The target is a TipAS antibiotic-recognition domain-containing protein from Micrococcales: MRRKLGDKITDLQRLAGDLDRLLDAHEGGLALTEQEQSEIFGPAWDPSWTQQARDRWDGSAQWAEYVERSSQRTSDEWRSMASATDALHADLAGAMRSHVEPGTAEANALAERHRAAQSEHFHCTHSMHVLIARRYVTEAGFTAFYDDIEPGLAEWLTRIIDANATAKGVDPSSAQWI

The starting binder is a 74-residue minibinder: RRRRRRRRRRSKDKDKDKDKERRRLRRQLRFLLSTINYLLKNADDEDDEVNFALLIVAIRFVRAAVAALRKLDS

Modelled complex:
Amino acid sequence: MRRKLGDKITDLQRLAGDLDRLLDAHEGGLALTEQEQSEIFGPAWDPSWTQQARDRWDGSAQWAEYVERSSQRTSDEWRSMASATDALHADLAGAMRSHVEPGTAEANALAERHRAAQSEHFHCTHSMHVLIARRYVTEAGFTAFYDDIEPGLAEWLTRIIDANATAKGVDPSSAQWI
Amino acid sequence: RRRRRRRRRRSKDKDKDKDKERRRLRRQLRFLLSTINYLLKNADDEDDEVNFALLIVAIRFVRAAVAALRKLDS
Repeated sequence: MRRKLGDKITDLQRLAGDLDRLLDAHEGGLALTEQEQSEIFGPAWDPSWTQQARDRWDGSAQWAEYVERSSQRTSDEWRSMASATDALHADLAGAMRSHVEPGTAEANALAERHRAAQSEHFHCTHSMHVLIARRYVTEAGFTAFYDDIEPGLAEWLTRIIDANATAKGVDPSSAQWI
Repeated sequence: RRRRRRRRRRSKDKDKDKDKERRRLRRQLRFLLSTINYLLKNADDEDDEVNFALLIVAIRFVRAAVAALRKLDS
């Protein structure tokens, strides 16, 4: 076990170096070749996922916007976005542990940081943000992801997003994708 | 002699902390990859704009987790 884990860590380190070089040469996102995807996201990534996404969403405005913004993004910008995502998740967990309540100025500011991060890929209104966040508590994979960061985080995050949208004049119970 | 034993235990503690964080990041990758597969193969067409947005969220989080794993090993 320990020897096999050490080999896996070494392989990931080599892949990480390859990812940096690939990002310098290509835009991140769904436009990568199958080999590039496997090298960037590791052996558990299914290279057919890119074509499945294209088959399902090609021709939509969201797909076009995502591809355009991703194609213009440098590898340094992608690294900066990844760091900002990690920092945001840590700050969300810290605020929840400190019992920051939904609807406070601090919680609203965190919800706006979260919305801004989403908006880097395509325009995300407060109404869209509510609809996305609803899935954090209804989709088992997202719930597991957020609750692994901090127990109860998925639900707390949904609550601060709803409260922030309310503060901006959006009724969460009637939110629409617009 | 006491200083050498203290340094050994401190180094072991740092290695254990990094191993714990690696396990956490790999667990998060498993959740995210499973979610991507679900969104592509099983998610309801009624919410297709939201499904695409969630796919993008998951992909962004995969990239963040991979970047964090590389940072731990650099």

The site is largely helical and rich in aromatic side chains. The binder's first helix lies along target Trp45, Trp49, Phe142 and Phe145, while its second reaches Trp57, Tyr66, His121, Phe122 and Trp177. Target Arg56 and Asp148 provide salt bridges. All structures and outcomes here are computed, not measured. Every mutation is in the binder and is made on the baseline, the best design so far.

## Design 1: Arg60Pro

Arg60, in the second helix, packs against target His121 and hydrogen-bonds to the backbone of Ala117. In the Arg60Pro variant, the predicted interaction with the target is essentially preserved. Proline loses the hydrogen bond but keeps His121 and picks up Trp78, which may offset the loss. With no clear gain, the baseline stays.

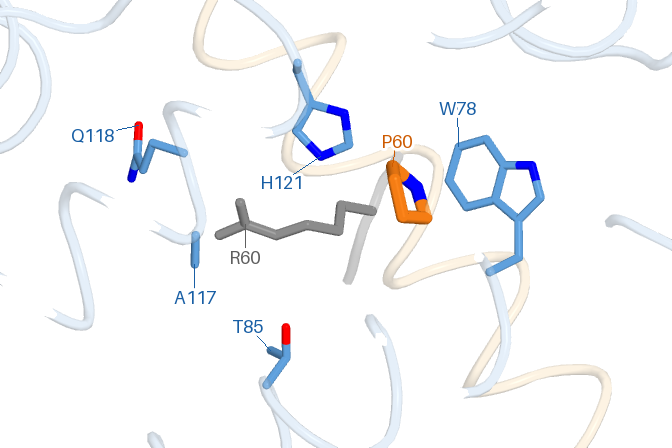
Arg60Pro near target Trp78, Ala117 and His121, with the old side chain gray, the new one orange and target residues blue. Dashes in these pictures mark polar contacts in a single prediction; the description keeps to bonds found in a majority of the models.

## Design 2: Gln28Tyr

Gln28, in the first helix, rests on target Phe145. With Gln28Tyr, the binder is expected to bind less tightly. Tyrosine keeps Phe145 and hydrogen-bonds to Asp148, but binder Asn37 and Glu49 lose their hydrogen bonds to target Trp49 and Gln62. The local gain may be paid for elsewhere, and we keep glutamine.

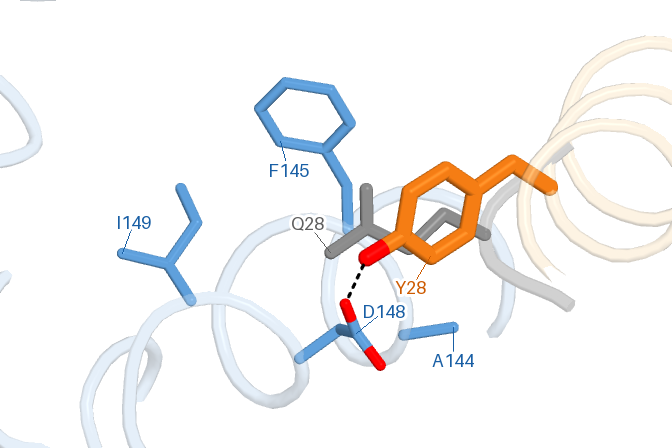
Gln28Tyr beside target Phe145 and Asp148.

## Design 3: Phe52Asp

Phe52, in the second helix, sits among target Trp57, Gln62, Trp63 and Tyr66. Taken on its own, Phe52Asp appears to strongly disfavor predicted binding, and no reliable bound arrangement emerges. Aspartate would remove the ring packing and put a charge in an aromatic pocket, where shedding its water is probably costly. Phenylalanine stays.

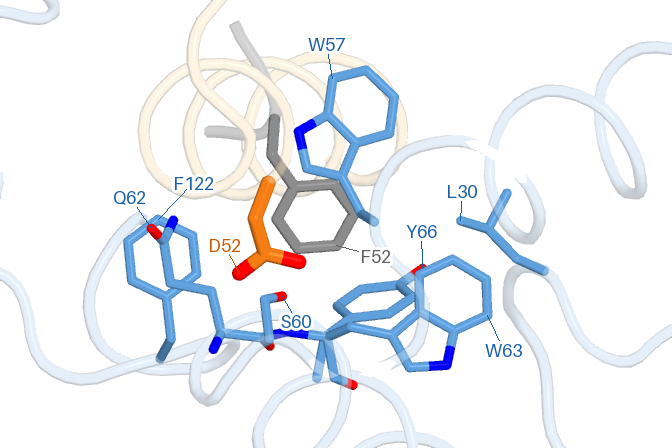
Phe52Asp, laid onto the earlier design's pose, among target Trp57, Gln62, Trp63 and Tyr66.

## Design 4: Thr35Met and Ala53Gly

Thr35, in the first helix, touches target Phe142, while binder Ala53, in the second, packs against Phe122, Ile132 and Trp177. All told, this variant is predicted to bind the target more strongly, and it becomes the baseline.

Methionine extends the Phe142 contact to Glu139 and Gly141. Glycine only grazes the old neighbors and Gln118, and binder Arg60 now hydrogen-bonds to Gln118. The longer side chain may cover more surface, or the missing methyl may let the helix settle; we cannot separate the two.

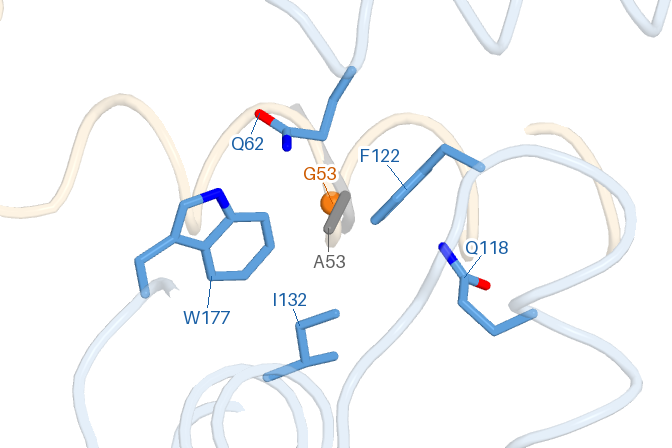
Ala53Gly facing target Gln118, Phe122, Ile132 and Trp177.

## Design 5: Arg60Gln

In the new baseline, Arg60 lies against target Ala117, Gln118 and His121, hydrogen-bonding to Gln118. In the Arg60Gln variant, the binder's modelled hold on the target is weaker, so arginine stays. Glutamine hydrogen-bonds to His121 but no longer reaches the other two. Since proline was tolerated earlier, arginine's advantage may depend on the Gln118 bond that arrived with the new baseline.

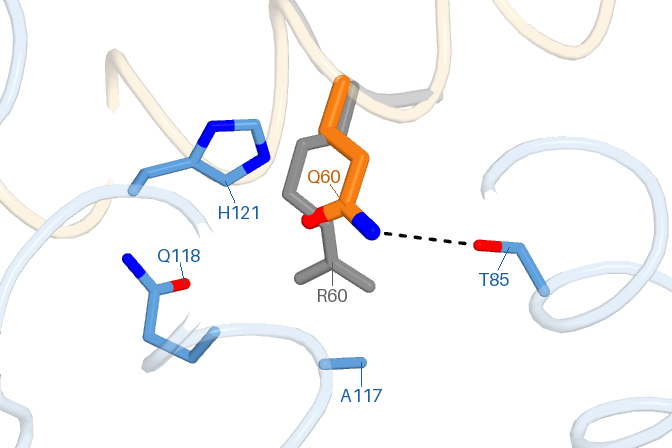
Arg60Gln near target Ala117, Gln118 and His121.

## Design 6: Leu54Ile and Leu55Phe

In the second helix, Leu54 packs against target Ile132, Arg135 and Phe142, and Leu55 against Trp57. In this variant, the computed interaction is weakened, and neither mutation is kept. Isoleucine retains the same partners and phenylalanine adds target Ala53, so the contacts do not explain the decline. Isoleucine's branching near the backbone could suit the helix less well, but either change might be responsible.

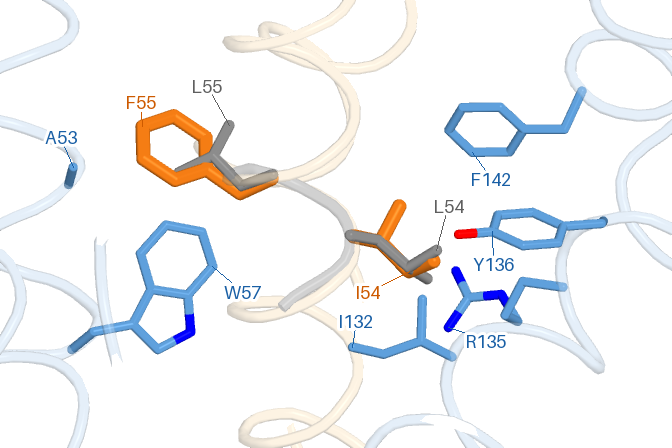
Leu54Ile and Leu55Phe with target Ala53, Trp57, Ile132, Arg135 and Phe142.

## Design 7: Leu40Ala

Leu40, late in the first helix, touches target Trp49, Gln52, Ala53 and Trp57, and its backbone hydrogen-bonds to Arg56. With Leu40Ala, the binder is expected to bind about as tightly, leaving the baseline unchanged. Alanine retains only Trp49, but binder Leu29, Leu33 and Asn37 find new contacts with target Ile40, Phe41 and Trp45. That repacking may compensate: a well-connected side chain need not be essential.

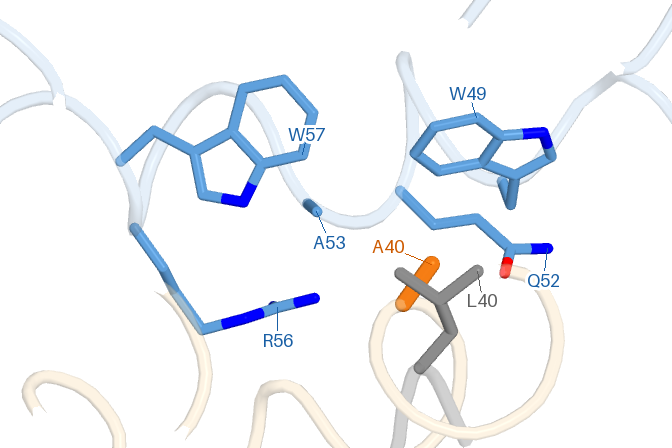
Leu40Ala beside target Trp49, Gln52, Ala53, Arg56 and Trp57.

## Design 8: Ile56Trp

Ile56, in the second helix, fits against target Tyr66, His121 and Phe122. By itself, Ile56Trp appears to disfavor binding in the model, and it is dropped. Tryptophan trades Phe122 for Trp78, while the first helix loses its packing on target Ala144 and the salt bridge from binder Arg27 to Asp148. The bulky ring probably disturbs how the two helices sit together in the site.

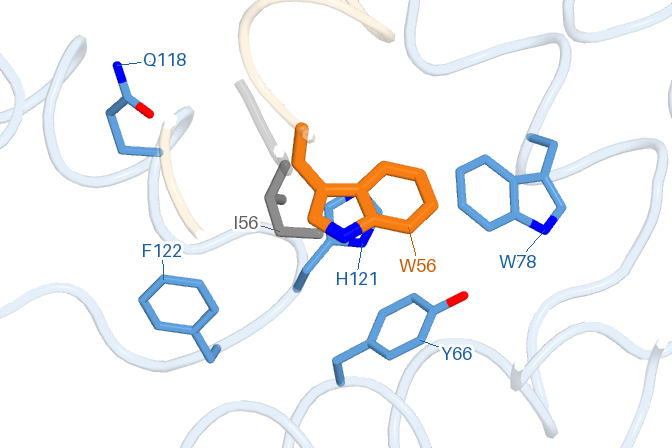
Ile56Trp among target Tyr66, Trp78, His121 and Phe122.

## Design 9: Leu55Tyr

Leu55 leans on target Trp57. Overall, the Leu55Tyr variant is predicted to bind much as the baseline does, and does not replace it. Like phenylalanine before it, tyrosine keeps Trp57 and adds target Ala53. There seems to be room for a ring here, which casts suspicion on Leu54Ile in the earlier pair without proving it responsible.

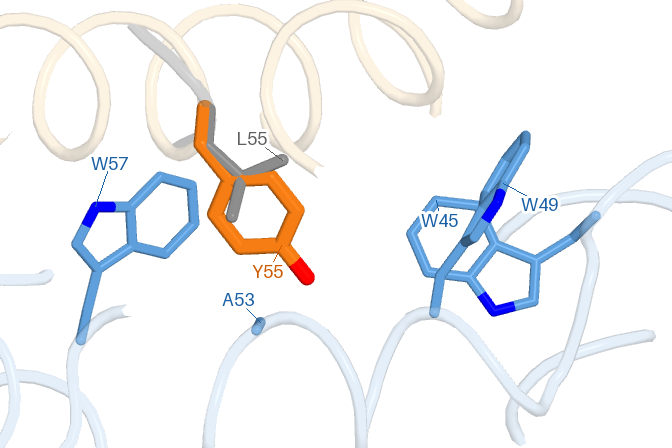
Leu55Tyr next to target Ala53 and Trp57.

## Design 10: Arg24Lys and Glu49Trp

Arg24, in the first helix, only brushes target Asp148; Glu49, early in the second, rests on Trp177. In this variant, the binder's predicted hold is much weaker, and both mutations are discarded.

Lysine remains marginal, whereas the new tryptophan spreads across target Trp57, Ser60, Gln62 and Trp177. The binder shifts, its Leu33 and Asn37 leave target Trp49, and its Gln28 loses a hydrogen bond to Asp148. The added bulk is the likelier cause, though it is not tested alone.

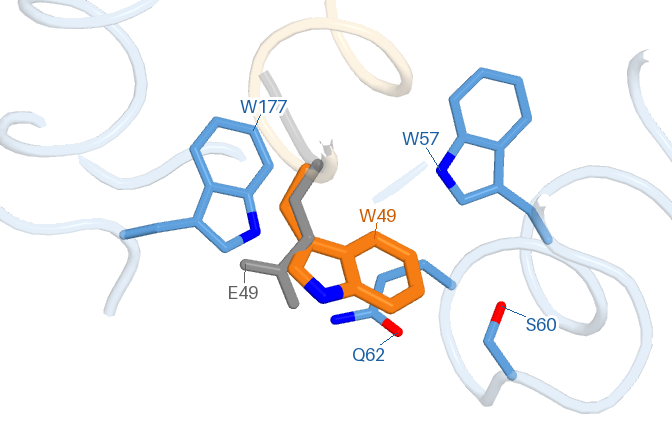
Glu49Trp with target Trp57, Ser60, Gln62 and Trp177.

## Design 11: Ile36Trp

Ile36, in the first helix, packs against target Trp45 and Trp49. In the Ile36Trp variant, the modelled interaction is weakened, so isoleucine stays. The new ring keeps both partners and reaches target Leu30 and Thr50, but binder Phe52 loses Tyr66 and Gln28 loses its bond to Asp148. Accommodating the ring seems to loosen contacts on both helices.

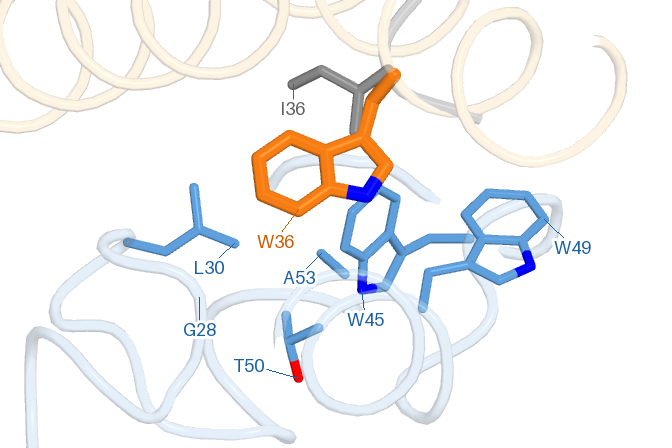
Ile36Trp among target Leu30, Trp45, Trp49 and Thr50.

## Design 12: Leu54Trp and Ile59Asn

Leu54 sits against target Ile132, Arg135 and Phe142, and Ile59, further along the second helix, against Trp45. With both mutations, the binder is expected to bind far less tightly, and the baseline stands. The model cannot place the variant with confidence. Tryptophan may overcrowd the leucine's space, and asparagine puts a polar amide where a hydrocarbon met a ring; either could be enough.

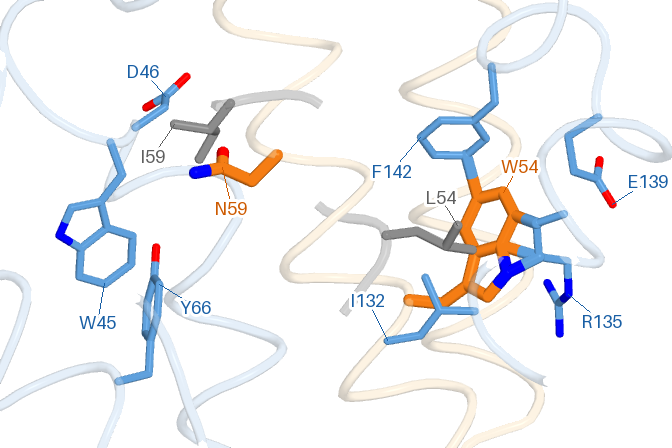
Leu54Trp and Ile59Asn with target Trp45, Ile132, Arg135 and Phe142.

## Design 13: Leu54Ala and Ile56Ala

Leu54 contacts target Ile132, Arg135 and Phe142, while Ile56 meets Tyr66, His121 and Phe122. Taken together, these mutations appear to strongly disfavor predicted binding, and neither is kept. Ala54 holds only Phe142, and Ala56 loses His121. The binder moves, giving up hydrogen bonds to target Arg56 and Gln118. Underfilled packing is a plausible cause, though each position's share is unknown.

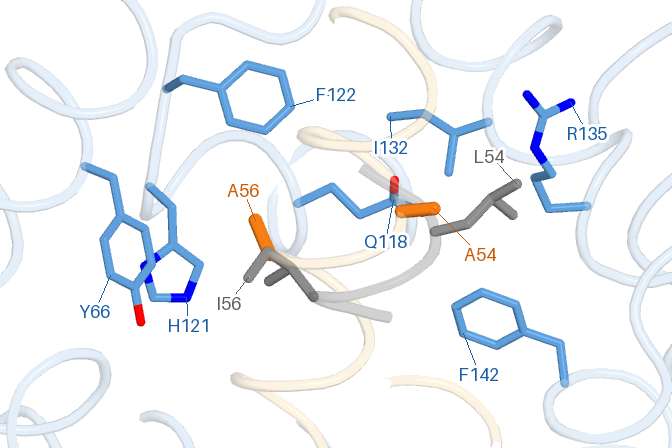
Leu54Ala and Ile56Ala with target Tyr66, His121, Phe122, Ile132, Arg135 and Phe142.

## Design 14: Ile36Arg and Glu49Lys

Ile36 lies against target Trp45 and Trp49, and binder Glu49 against Trp177. All told, this variant is predicted to bind much more weakly, so the baseline is retained. There is no trustworthy pose to inspect. Arginine brings charge into a nonpolar contact, and lysine reverses a charge in an already arginine-rich binder; both are possible liabilities.

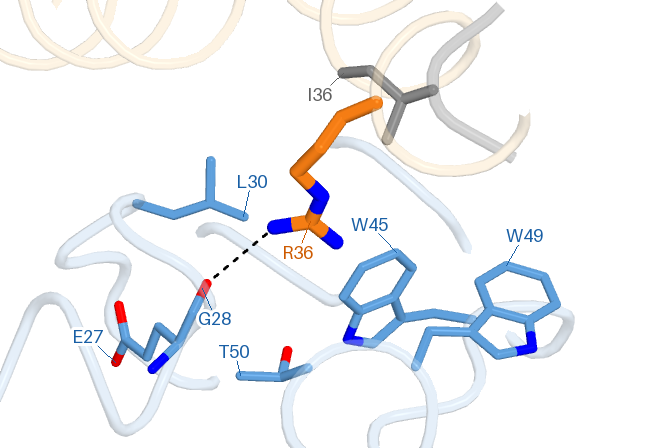
Ile36Arg near target Leu30, Trp45, Trp49 and Thr50.

## Design 15: Phe61Trp

Phe61, in the second helix, packs against target Thr85, His89, Phe145 and Tyr146. In the Phe61Trp variant, the binder's computed hold is far weaker, and the mutation is dropped. Tryptophan keeps only His89 and Phe145. Binder Val57 leaves Phe142, and the hydrogen bonds from Leu40 to target Arg56 and from Arg60 to Gln118 disappear. The larger ring probably does not fit without disturbing its neighbors.

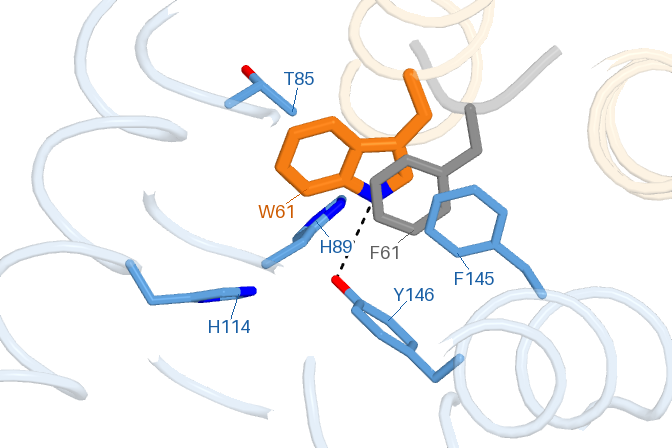
Phe61Trp among target Thr85, His89, Phe145 and Tyr146.

## Design 16: Phe61Asn

Phe61 again starts against target Thr85, His89, Phe145 and Tyr146. In the Phe61Asn variant, the predicted interaction is strengthened, and this becomes the baseline. Asparagine hydrogen-bonds to His89 and still touches Phe145, while binder Gln28, Leu39 and Ile56 gain packing on target Asp148, Phe142 and Gln118, respectively. Set beside the tryptophan result, this suggests a tight, partly polar pocket better served by a small amide than by a ring.

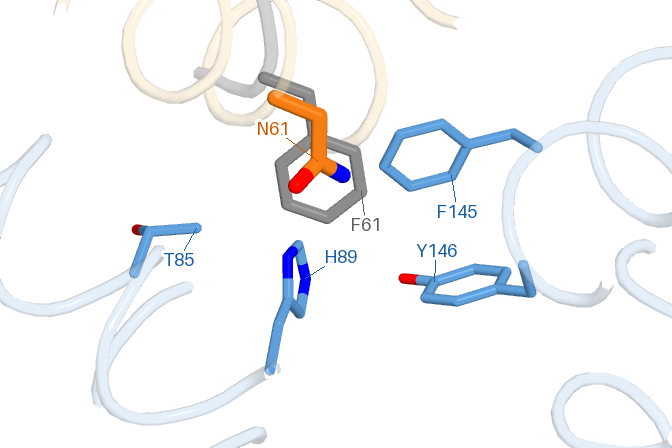
Phe61Asn with target Thr85, His89, Phe145 and Tyr146.

## What the target wants

The best design overall carries Thr35Met, Ala53Gly and Phe61Asn, and its interface is predicted with confidence: RRRRRRRRRRSKDKDKDKDKERRRLRRQLRFLLSMINYLLKNADDEDDEVNFGLLIVAIRNVRAAVAALRKLDS

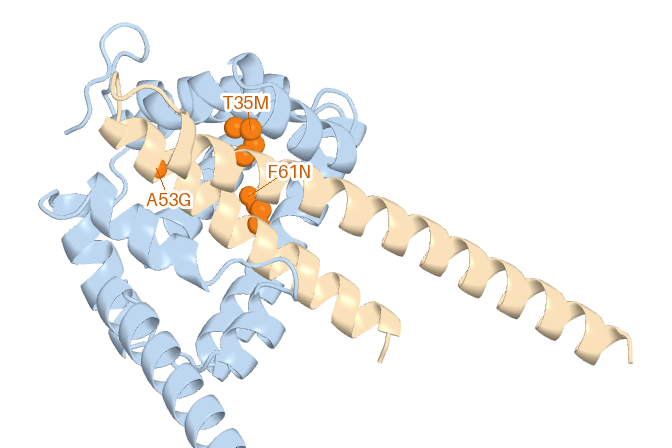
The final complex, with the target pale blue, the binder pale orange and the side chains that differ from the start as orange spheres.

The predictions favor a closely fitted hydrophobic core. Binder Phe52 fills the aromatic pocket around target Trp57, Trp63 and Tyr66, where aspartate fares very badly. Medium aliphatic side chains suit binder positions 36 and 56, both of which do worse with tryptophan. Leu54 and Ile59 also look worth keeping, although they were only changed in paired mutations. Methionine at 35, over target Phe142, and glycine at 53 are favored as a pair.

Around that core, the predictions favor well-placed polar groups: asparagine at 61 for target His89, glutamine over tyrosine at 28, and arginine over glutamine at 60 once it can reach Gln118. The salt bridges from binder Arg27 to target Asp148 and from binder Asp48 to target Arg56 persist, though neither residue was mutated. Position 40 tolerates alanine and position 55 tyrosine.

The changes to avoid, by these predictions, are charge in the aromatic pockets, trimming positions 54 and 56 together, and oversized rings, whose new local contacts repeatedly come with losses elsewhere in the interface.